The starting design was an antibody Fv, a pair of heavy-chain and light-chain variable domains, modelled against a bacterial 4-fold beta flower domain-containing protein. All structures and effects on binding described here came from computation, not experiment.

Target sequence: MVKIDGNNVYRGAEKIGFISGNYIYDQDGDKAGYFEDNYIYDREGNRQAYIQEDYLESYSGSSSKVSLDKINESVEGGVLSEIGRCAVYLLLGD

Starting design: VH: EVQLVESGGGLVQPGGSLRLSCAASGFTIIDYDMHWVRQSPGKGLEWVARILPFDGLKRYADSVKGRFTISADTSKNTAYLQMNSLRAEDTAIYYCSRANPNSPYNLPYWGQGTLVTVSS VL: DIQMTQSPILLSASVGDRVTITCRASQDVMSVLAWYQQRTNGSPRLLIYSANKLASGVPSRFSGSRSGTDFTLTISSLQPEDEADYYCQQGVSTPATFGAGTKVEIK

Co-folded model of the target and the binder:
């Protein structure tokens, strides 16, 4: 469970990162990755995942996917786009 | 062997139109970001447009938005750049390029280029 | 847009020299940076991707490194066939942008 309060991302009382624009930052203030369109990217610019219908799907050869409902249960609060919430889930939390 | 062959360049007057083609072989374009990048003597390399045929996602440089259209015909394994309302500053060699599978701007494959000259 | 500033614009060196070309991004591009070589009358050729990874078929004398927003392309021992223009390119944000280029000449 992570909670978004303003631009800050918490696990319990610990700040684990923040969001600025379309970038996700880790707790050290370094960019962890970003999102654009329906795609999430790592810090090397490689596509990690994308939204299709009700799922966040892995872009790699692995056929894993996570329902958007599960992501919404795991990421609480904040005013983010659907892809932005998925990016927080994927890049910072579980 | 991956190959990209551009065609359709030429001399055109300002306000005119051209359609560039990029015939691909050695891979199927549906899974790859395809790009147009142009180069002129005064400006060096300038990214123009990309398409991911898998989902039809298209992106354009601001200098060409509303005038240029990128497209792909997967049945012909060919990408296109429709250029309308051409201006002198569009004069360049136009390259077609293919990205790596999961990295939209990492460009290991380039064609030979096709020259577009916009002059009265 | 992210500006990519290359230096030097022109570099003249002898065969066997160690050559260093730098590229500075106007903002943090992480490791989403590539280097291209273009010989006279040729198409661009990818040398380095992800800041420091050597592309397939590129000689090991080429290498890349990153320090923050500063990136370096190094040719450890310049060869005659390395006479070319070199460009850096960021790919983290649209539009992708290239540096203005560095011309490497053999003395």
């Amino acid at each position: 469970m992570v909670k978004i309060d303003g631009n800050n991302v918490y696990r319990g009382a610990e700040k684990i990162g923040f969001i600025s624009g379309n970038y996700i930052y880790d707790q050290d203030g370094d960019k962890a990755g970003y999102f654009e369109d329906n795609y999430i990217y790592d810090r090397e610019g490689n596509r990690q995942a994308y939204i299709q219908e009700d799922y966040l799907e892995s872009y790699s050869g692995s056929s894993s996917k996570v329902s958007l409902d599960k992501i919404n249960e795991s990421v609480e609060g904040g005013v983010l786009s659907e892809i932005g919430r998925c990016a927080v889930y994927l890049l910072l939390g579980d | 062997e991956v190959q990209l062959v551009e065609s359709g360049g030429g001399l055109v007057q300002p306000g005119g139109s051209l359609r560039l083609s990029c015939a691909a072989s050695g891979f199927t374009i549906i899974d790859y970001d395809m790009h147009w990048v142009r180069q002129s003597p005064g400006k060096g390399l300038e990214w123009v447009a990309r398409i991911l045929p898998f989902d039809g996602l298209k992106r354009y440089a601001d200098s060409v938005k509303g005038r240029f259209t990128i497209s792909a015909d997967t049945s012909k394994n060919t990408a296109y750049l429709q250029m309308n309302s051409l201006r002198a500053e569009d004069t360049a060699i136009y390259y077609c390029s293919r990205a790596n599978p999961n990295s939209p701007y990492n460009l290991p494959y380039w064609g030979q280029g096709t020259l577009v000259t916009v002059s009265s | 847009d992210i500006q990519m500033t290359q230096s030097p614009i022109l570099l003249s060196a002898s065969v066997g020299d160690r050559v260093t070309i730098t590229c500075r991004a106007s903002q943090d591009v992480m490791s989403v940076l590539a280097w291209y070589q273009q010989r006279t009358n040729g198409s661009p050729r990818l040398l380095i991707y992800s800041a420091n990874k050597l592309a397939s078929g590129v000689p090991s004398r080429f290498s890349g490194s990153r320090s923050g927003t500063d990136f370096t392309l190094t040719i450890s021992s310049l060869q005659p066939e390395d006479e070319a223009d070199y460009y850096c390119q960021q790919g983290v944000s649209t539009p992708a942008t290239f540096g203005a280029g560095t011309k490497v000449e053999i003395k």

Residues are numbered sequentially along each chain, not by an antibody numbering scheme. The Fv sat across tyrosine-rich strands and charged loops of the target. Heavy-chain Asp33, Arg50 and Arg59 formed salt bridges with target Arg47, Glu36 and Asp37, respectively, while heavy-chain Asn102 and Pro104 also met Arg47. The light chain covered the target loop from Arg43 to Gly45 and set its Met30 among target Tyr23, Lys31, Tyr34 and Arg43.

Each variant was made from, and compared with, the best design up to that point, called the reference.

## Variant 1

Heavy-chain L52V with light-chain S50Y/S93P made the modelled interaction much weaker. In the reference, heavy-chain Leu52 lay against target Tyr39, light-chain Ser50 against target Glu44, and light-chain Ser93 just within reach of target Tyr23. The variant could not be placed reliably, so its contacts are unknown. Tyrosine may have crowded Glu44, or proline may have strained CDR-L3.

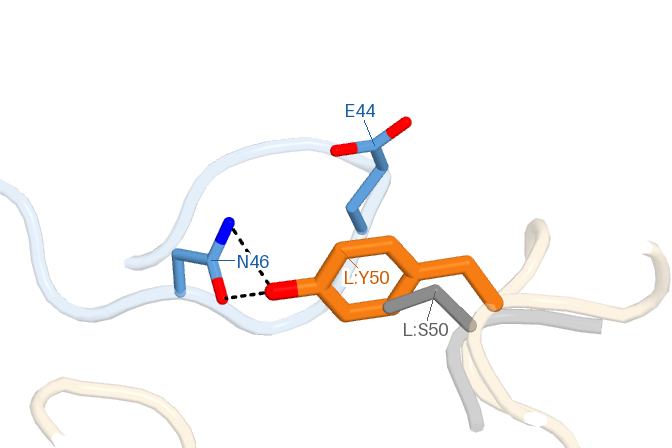
Light-chain S50Y near target Glu44 and Asn46, with the old side chain in gray, the new one in orange and target residues in blue. These views use one predicted model apiece and draw its polar contacts as dashes; the text follows the consensus of the predictions, so the two can differ.

## Variant 2

The modelled interaction weakened sharply with heavy-chain N102D and light-chain S31T/V32L, and no dependable binding mode emerged. Heavy-chain Asn102 and light-chain Ser31 had formed backbone-to-backbone hydrogen bonds with target Arg47 and Arg43, respectively, and light-chain Val32 had rested on target Glu44 and Gly45. Such close approaches may leave little room for extra branching or length.

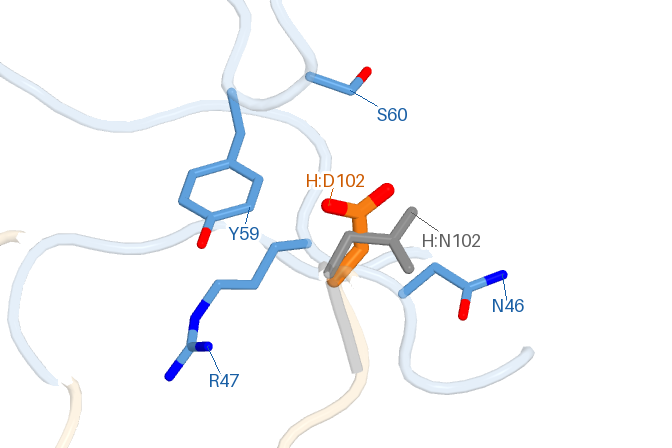
Heavy-chain N102D beside target Asn46, Arg47, Tyr59 and Ser60.

## Variant 3

Combining heavy-chain D33Y with light-chain D28Y/M30L gave a far weaker modelled interaction and an uncertain placement. Tyrosine could not reproduce the salt bridge from heavy-chain Asp33 to target Arg47. The light-chain mutations also altered Asp28, which had met target Lys31, and put a branched leucine into the site occupied by Met30. Any of these could have contributed.

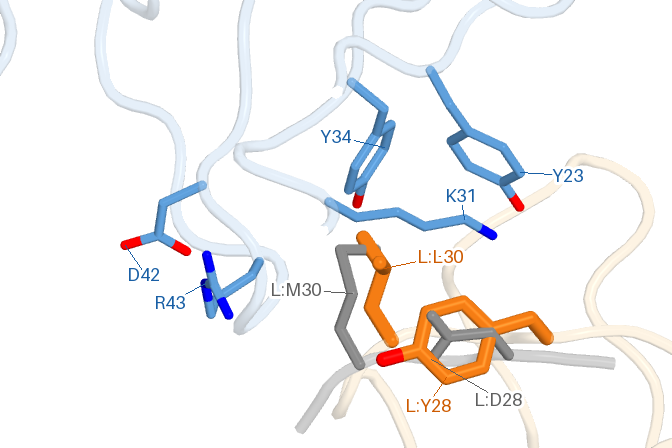
Light-chain D28Y/M30L with target Tyr23, Lys31, Tyr34, Asp42 and Arg43.

## Variant 4

Heavy-chain L52W/L57W/N102T greatly weakened the modelled interaction. The two CDR-H2 leucines had contacted target Tyr39 and Asp37, and heavy-chain Asn102 had contacted target Arg47 and Tyr59. No credible arrangement was found for the variant. Two tryptophans may have been too bulky, although a beta-branched threonine could also have disturbed the backbone pairing with Arg47.

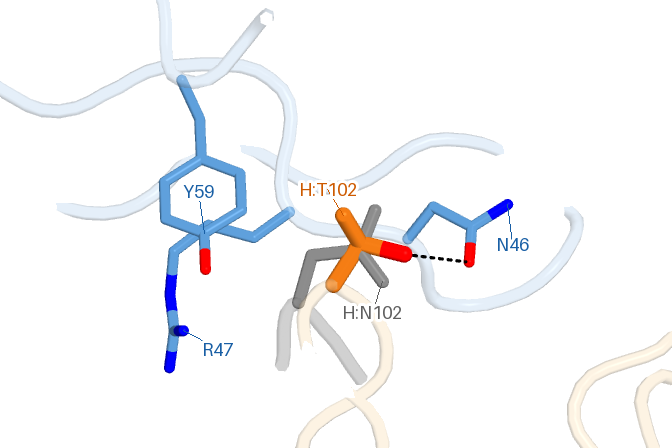
Heavy-chain N102T next to target Asn46, Arg47 and Tyr59.

## Variant 5

With heavy-chain K58T/R59P and light-chain S31D, the modelled interaction became stronger. Light-chain Asp31 kept the serine's backbone hydrogen bond to target Arg43 and added both packing and a salt bridge with that arginine. Nearby, light-chain Asp28 shifted from target Lys31 to hydrogen bonds with the Tyr23 backbone and with Tyr25.

Heavy-chain position 58 made no stable contact before or after. Heavy-chain Pro59 gave up the salt bridge to target Asp37, and the one between heavy-chain Arg50 and target Glu36 also disappeared. The new charge pair at Arg43 is a plausible source of the gain, but it was not tested alone. All three mutations were carried into the new reference.

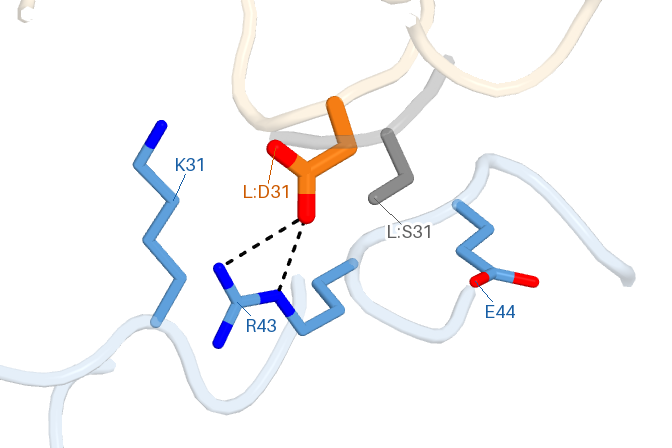
Light-chain S31D with target Lys31, Arg43 and Glu44.

## Variant 6

A much weaker modelled interaction followed heavy-chain D55E/P104Q and light-chain D31E, with the Fv's position left unresolved. Heavy-chain Asp55 had hydrogen-bonded to target Tyr39, and light-chain Asp31 had paired with target Arg43. Glutamate keeps the charge but extends it by a methylene, perhaps too far. Glutamine also removed the rigid ring that heavy-chain Pro104 had set against target Tyr41 and Arg47.

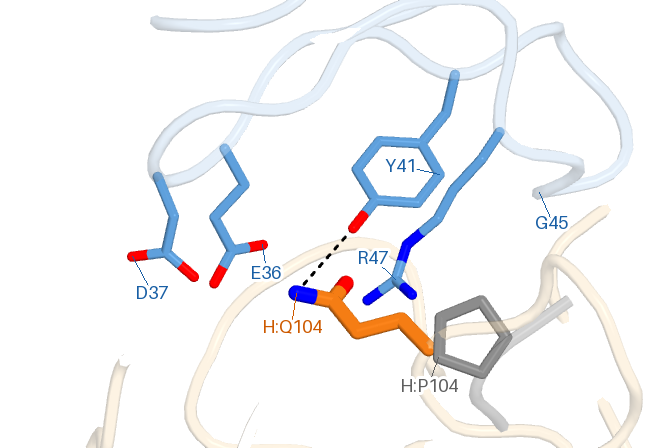
Heavy-chain P104Q among target Glu36, Asp37, Tyr41, Gly45 and Arg47.

## Variant 7

Under heavy-chain D33W/R50S/N102Y, the modelled interaction was far weaker and no reliable complex was obtained. All three positions had faced target Arg47. Serine removed the nearby positive charge of heavy-chain Arg50, which might have been expected to help, but the variant also gave up the aspartate's salt bridge and brought two large rings into the same region.

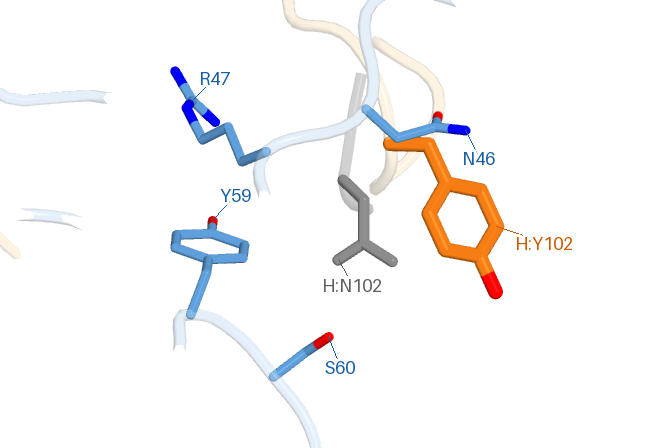
Heavy-chain N102Y, laid onto the reference pose, with target Asn46, Arg47, Tyr59 and Ser60.

## Variant 8

Heavy-chain F54W/P101S together with light-chain Q27Y strengthened the modelled interaction. Heavy-chain Trp54 lay against target Tyr50, as phenylalanine had, but offered a broader ring. Light-chain Tyr27 settled against target Tyr23, which glutamine had only grazed. Heavy-chain Ser101 remained marginal, like the proline before it, while its neighbour Asn102 gained contact with target Asn46.

More aromatic packing at both ends of the site may explain the result, though a freer CDR-H3 could also have helped. This variant became the reference, retaining all three mutations.

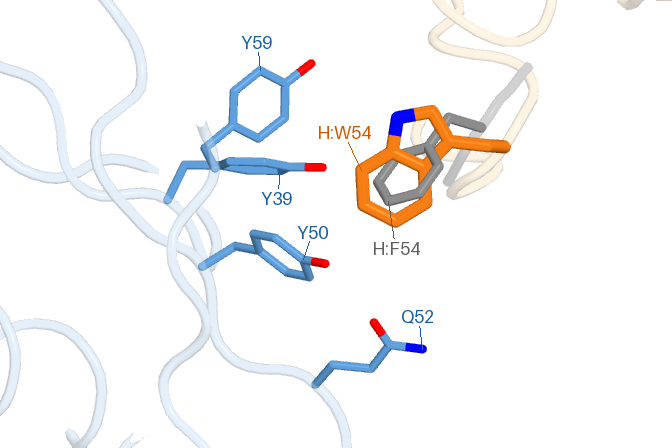
Heavy-chain F54W with target Tyr39, Tyr50, Gln52 and Tyr59.

## Variant 9

Light-chain D28W/M30I/V92I left the modelled interaction much weaker. Trp28 kept the backbone hydrogen bond to target Tyr23 but lost the aspartate's hydrogen bond to Tyr25 and salt bridge to Lys31. Ile30 retained target Lys31 and Arg43 but no longer reached Tyr23, Gly33 or Tyr34, while Ile92 made the same contacts as valine. The losses suggest that CDR-L1 benefited from both an acid and a long, flexible hydrophobe.

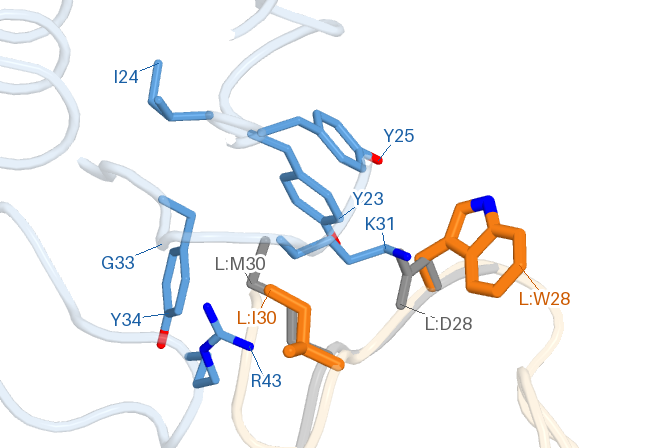
Light-chain D28W/M30I with target Tyr23, Ile24, Tyr25, Lys31, Gly33, Tyr34 and Arg43.

## Variant 10

The modelled interaction became far weaker with heavy-chain N102L and light-chain V32Y/S50K, and the variant had no trustworthy placement. Heavy-chain Asn102 had lain along target Asn46 and Arg47, and light-chain Val32 and Ser50 had both touched target Glu44. Lysine could in principle pair with that glutamate, but enlarging two residues against the same loop may have prevented a close fit.

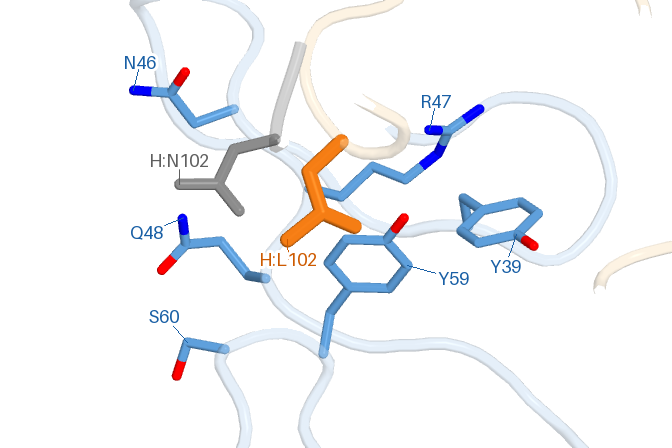
Heavy-chain N102L, superimposed on the reference pose, with target Tyr39, Asn46, Arg47, Gln48, Tyr59 and Ser60.

## Variant 11

Heavy-chain R50Y and light-chain D31N/K53V weakened the modelled interaction considerably. Heavy-chain Tyr50 replaced a like-charge approach to target Arg47 with a hydrogen bond, and light-chain Asn31 gained one to target Glu44. However, the salt bridges from light-chain positions 31 and 53 to target Arg43 and Glu44 were both lost, as was the bond from light-chain Asp28 to target Tyr25. The new neutral contacts apparently could not compensate.

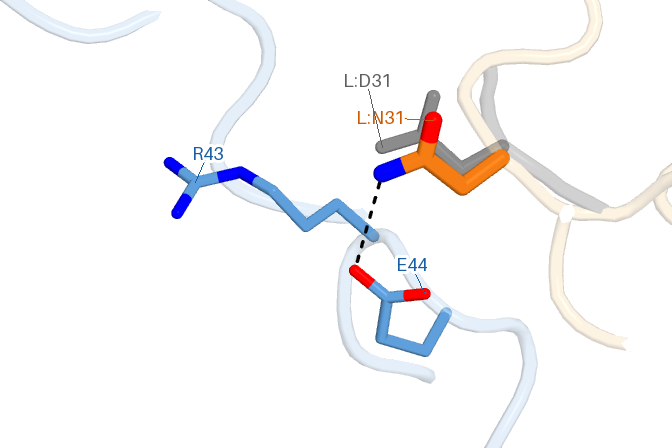
Light-chain D31N beside target Arg43 and Glu44.

## Variant 12

Pairing heavy-chain W54Y with light-chain M30I/D31L produced a much weaker modelled interaction. Heavy-chain Tyr54 lost contact with target Tyr50 and only skimmed Tyr39 and Tyr59. Light-chain Leu31 preserved the backbone bond and packing at target Arg43 but could not form a salt bridge. Light-chain Ile30 again missed target Gly33, and light-chain Asp28 lost target Tyr25, so the cost may have been spread across both chains.

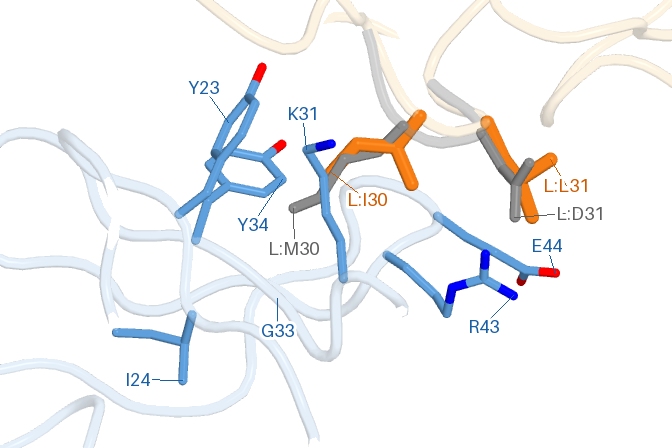
Light-chain M30I/D31L with target Tyr23, Ile24, Lys31, Gly33, Tyr34, Arg43 and Glu44.

## Variant 13

For heavy-chain R50F/L52I/N102M, the modelled interaction was far weaker. Phe50 removed the like charge near target Arg47, Ile52 made firmer contact with target Tyr39, and Met102 kept its backbone bond while extending to target Tyr59 and Ser60. The only other loss was between heavy-chain Leu57 and target Asp37. These contacts do not explain so large a decline.

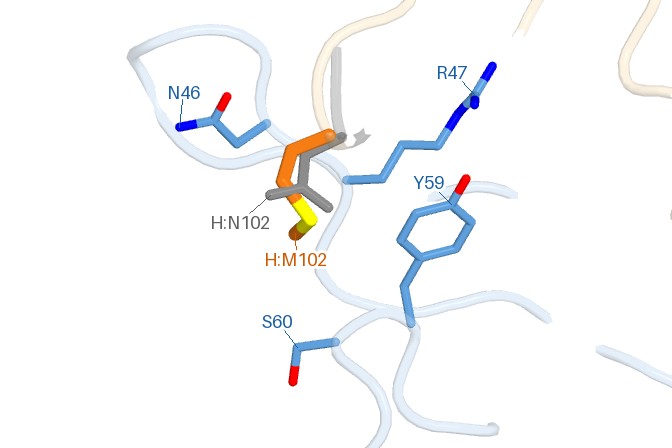
Heavy-chain N102M with target Asn46, Arg47, Tyr59 and Ser60.

## Variant 14

Heavy-chain L52A/D55Q/S101G also greatly weakened the modelled interaction. Gln55 lost the aspartate's hydrogen bond to target Tyr39, Ala52 no longer came near that ring, and heavy-chain Trp54 parted from target Tyr50. Gly101 gained a backbone hydrogen bond to target Tyr59, but this was probably small recompense for a loosened CDR-H2.

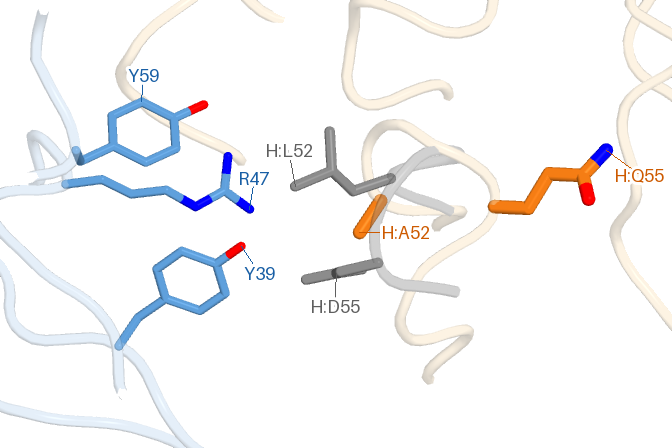
Heavy-chain L52A/D55Q near target Tyr39, Arg47 and Tyr59.

## Variant 15

The modelled interaction was weaker with heavy-chain S101Q/N102G and light-chain D31A. Heavy-chain Gly102 and light-chain Ala31 kept their backbone bonds to target Arg47 and Arg43 but lost their packing and, at position 31, the salt bridge. Heavy-chain Gln101 made no lasting contact, heavy-chain Ser103 switched from target Gly45 to Asn46, and light-chain Asp28 moved from target Tyr23 to Lys31. Small residues seemed able to preserve the backbone pairing while supplying little else.

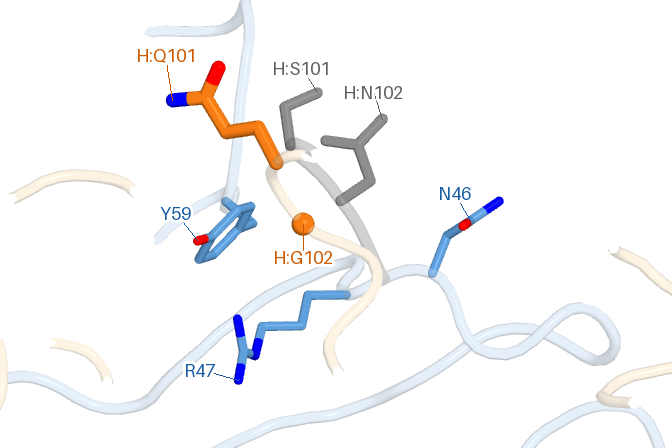
Heavy-chain S101Q/N102G with target Asn46, Arg47 and Tyr59.

## Variant 16

Heavy-chain W54F with light-chain M30I/V92F resulted in a far weaker modelled interaction. Heavy-chain Phe54 still met target Tyr50, and light-chain Phe92 still met target Tyr23 and Tyr34. As in both earlier variants containing light-chain Ile30, contact with target Gly33 and the hydrogen bond to Tyr25 were absent. Light-chain Asp31 also lost its packing against target Arg43. The recurrence suggests that isoleucine fitted poorly, although it was never tested alone.

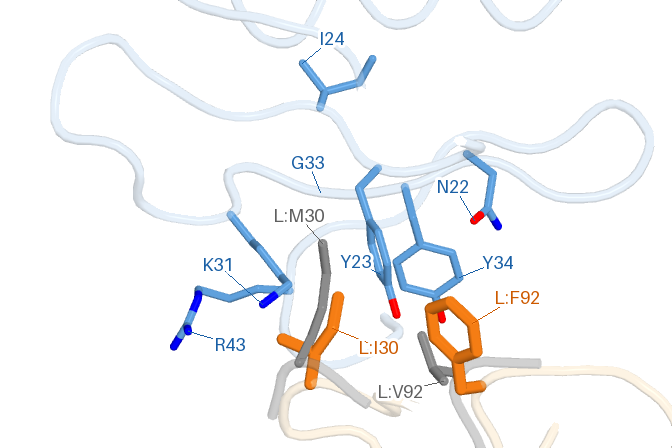
Light-chain M30I/V92F with target Asn22, Tyr23, Ile24, Lys31, Gly33, Tyr34 and Arg43.

## Variant 17

With heavy-chain D33T/S103K and light-chain M30R, the modelled interaction weakened severely and the binding mode was indeterminate. Threonine removed the acid facing target Arg47, and lysine replaced a serine that had hydrogen-bonded to the target Gly45 backbone. Light-chain Arg30 put a positive charge where methionine had lain against target Lys31 and Arg43, so repulsion may have added to the loss.

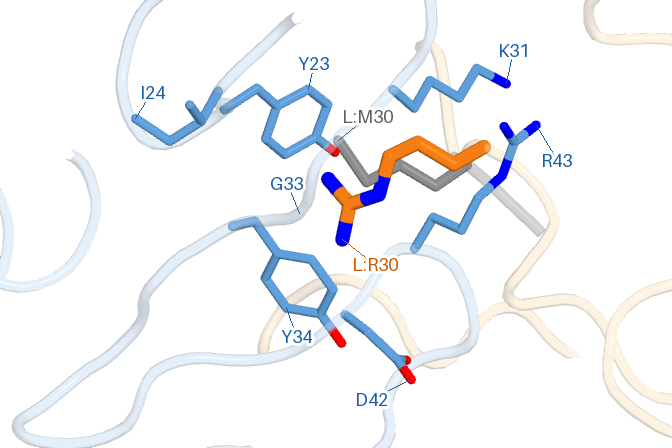
Light-chain M30R, laid onto the reference pose, with target Tyr23, Ile24, Lys31, Gly33, Tyr34, Asp42 and Arg43.

## Variant 18

Heavy-chain S103E and light-chain Y27W/D31F made the modelled interaction much weaker. Heavy-chain Glu103 lost the hydrogen bond to the target Gly45 backbone, and light-chain Trp27 only brushed target Tyr23, so a larger ring did not bring closer packing. Light-chain Phe31 still lay against target Arg43 and Glu44 but lacked the salt bridge, and light-chain Asp28 again lost target Tyr25.

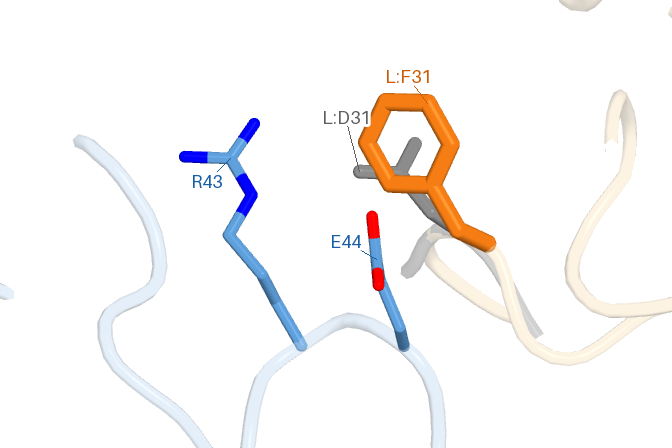
Light-chain D31F beside target Arg43 and Glu44.

## The final design and what the target favors

Variant 8 was the best design overall, with a confidently predicted interface and a stronger modelled interaction than the starting design. It carried heavy-chain F54W/K58T/R59P/P101S and light-chain Q27Y/S31D.

Final design: VH: EVQLVESGGGLVQPGGSLRLSCAASGFTIIDYDMHWVRQSPGKGLEWVARILPWDGLTPYADSVKGRFTISADTSKNTAYLQMNSLRAEDTAIYYCSRANSNSPYNLPYWGQGTLVTVSS VL: DIQMTQSPILLSASVGDRVTITCRASYDVMDVLAWYQQRTNGSPRLLIYSANKLASGVPSRFSGSRSGTDFTLTISSLQPEDEADYYCQQGVSTPATFGAGTKVEIK

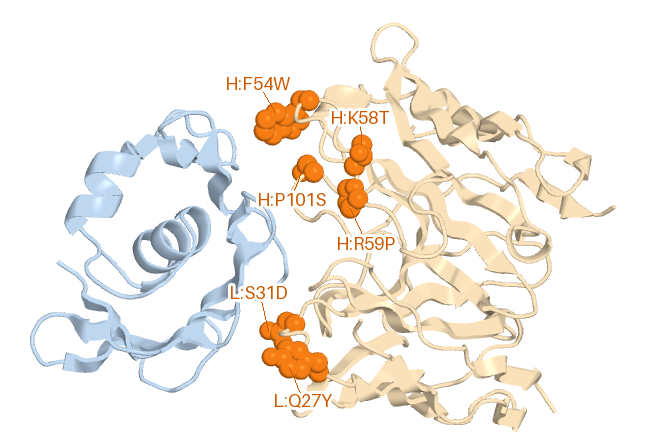
The whole final complex, with the target in pale blue, the binder in pale orange and the side chains that differ from the start as orange spheres.

Because mutations were always made in groups, preferences at single positions remain inferences. The predictions favored complementary charges along the target loop from Arg43 to Arg47: aspartates at light-chain 31 and heavy-chain 33 for the two arginines, and lysine at light-chain 53 for Glu44. Backbone hydrogen bonds from light-chain Asp31 and heavy-chain Asn102 held the same loop, supported by the compact heavy-chain Ser103 and Pro104 and light-chain Val32 and Ser50.

Around the target's tyrosines, the predictions favored tryptophan at heavy-chain 54 for Tyr50, tyrosine at light-chain 27 for Tyr23, and an unbranched methionine at light-chain 30 reaching Gly33 and Tyr34. Aspartates at heavy-chain 55 and light-chain 28 supplied hydrogen bonds to target Tyr39 and Tyr25.

They disfavored removing or lengthening these acids, placing branched or positive residues at light-chain 30, and adding bulk against the charged loop. Every variant that replaced heavy-chain Arg50, Leu52 or Asn102 also had a weaker modelled interaction, even when the new contacts looked better, so the predictions favored leaving those residues in place.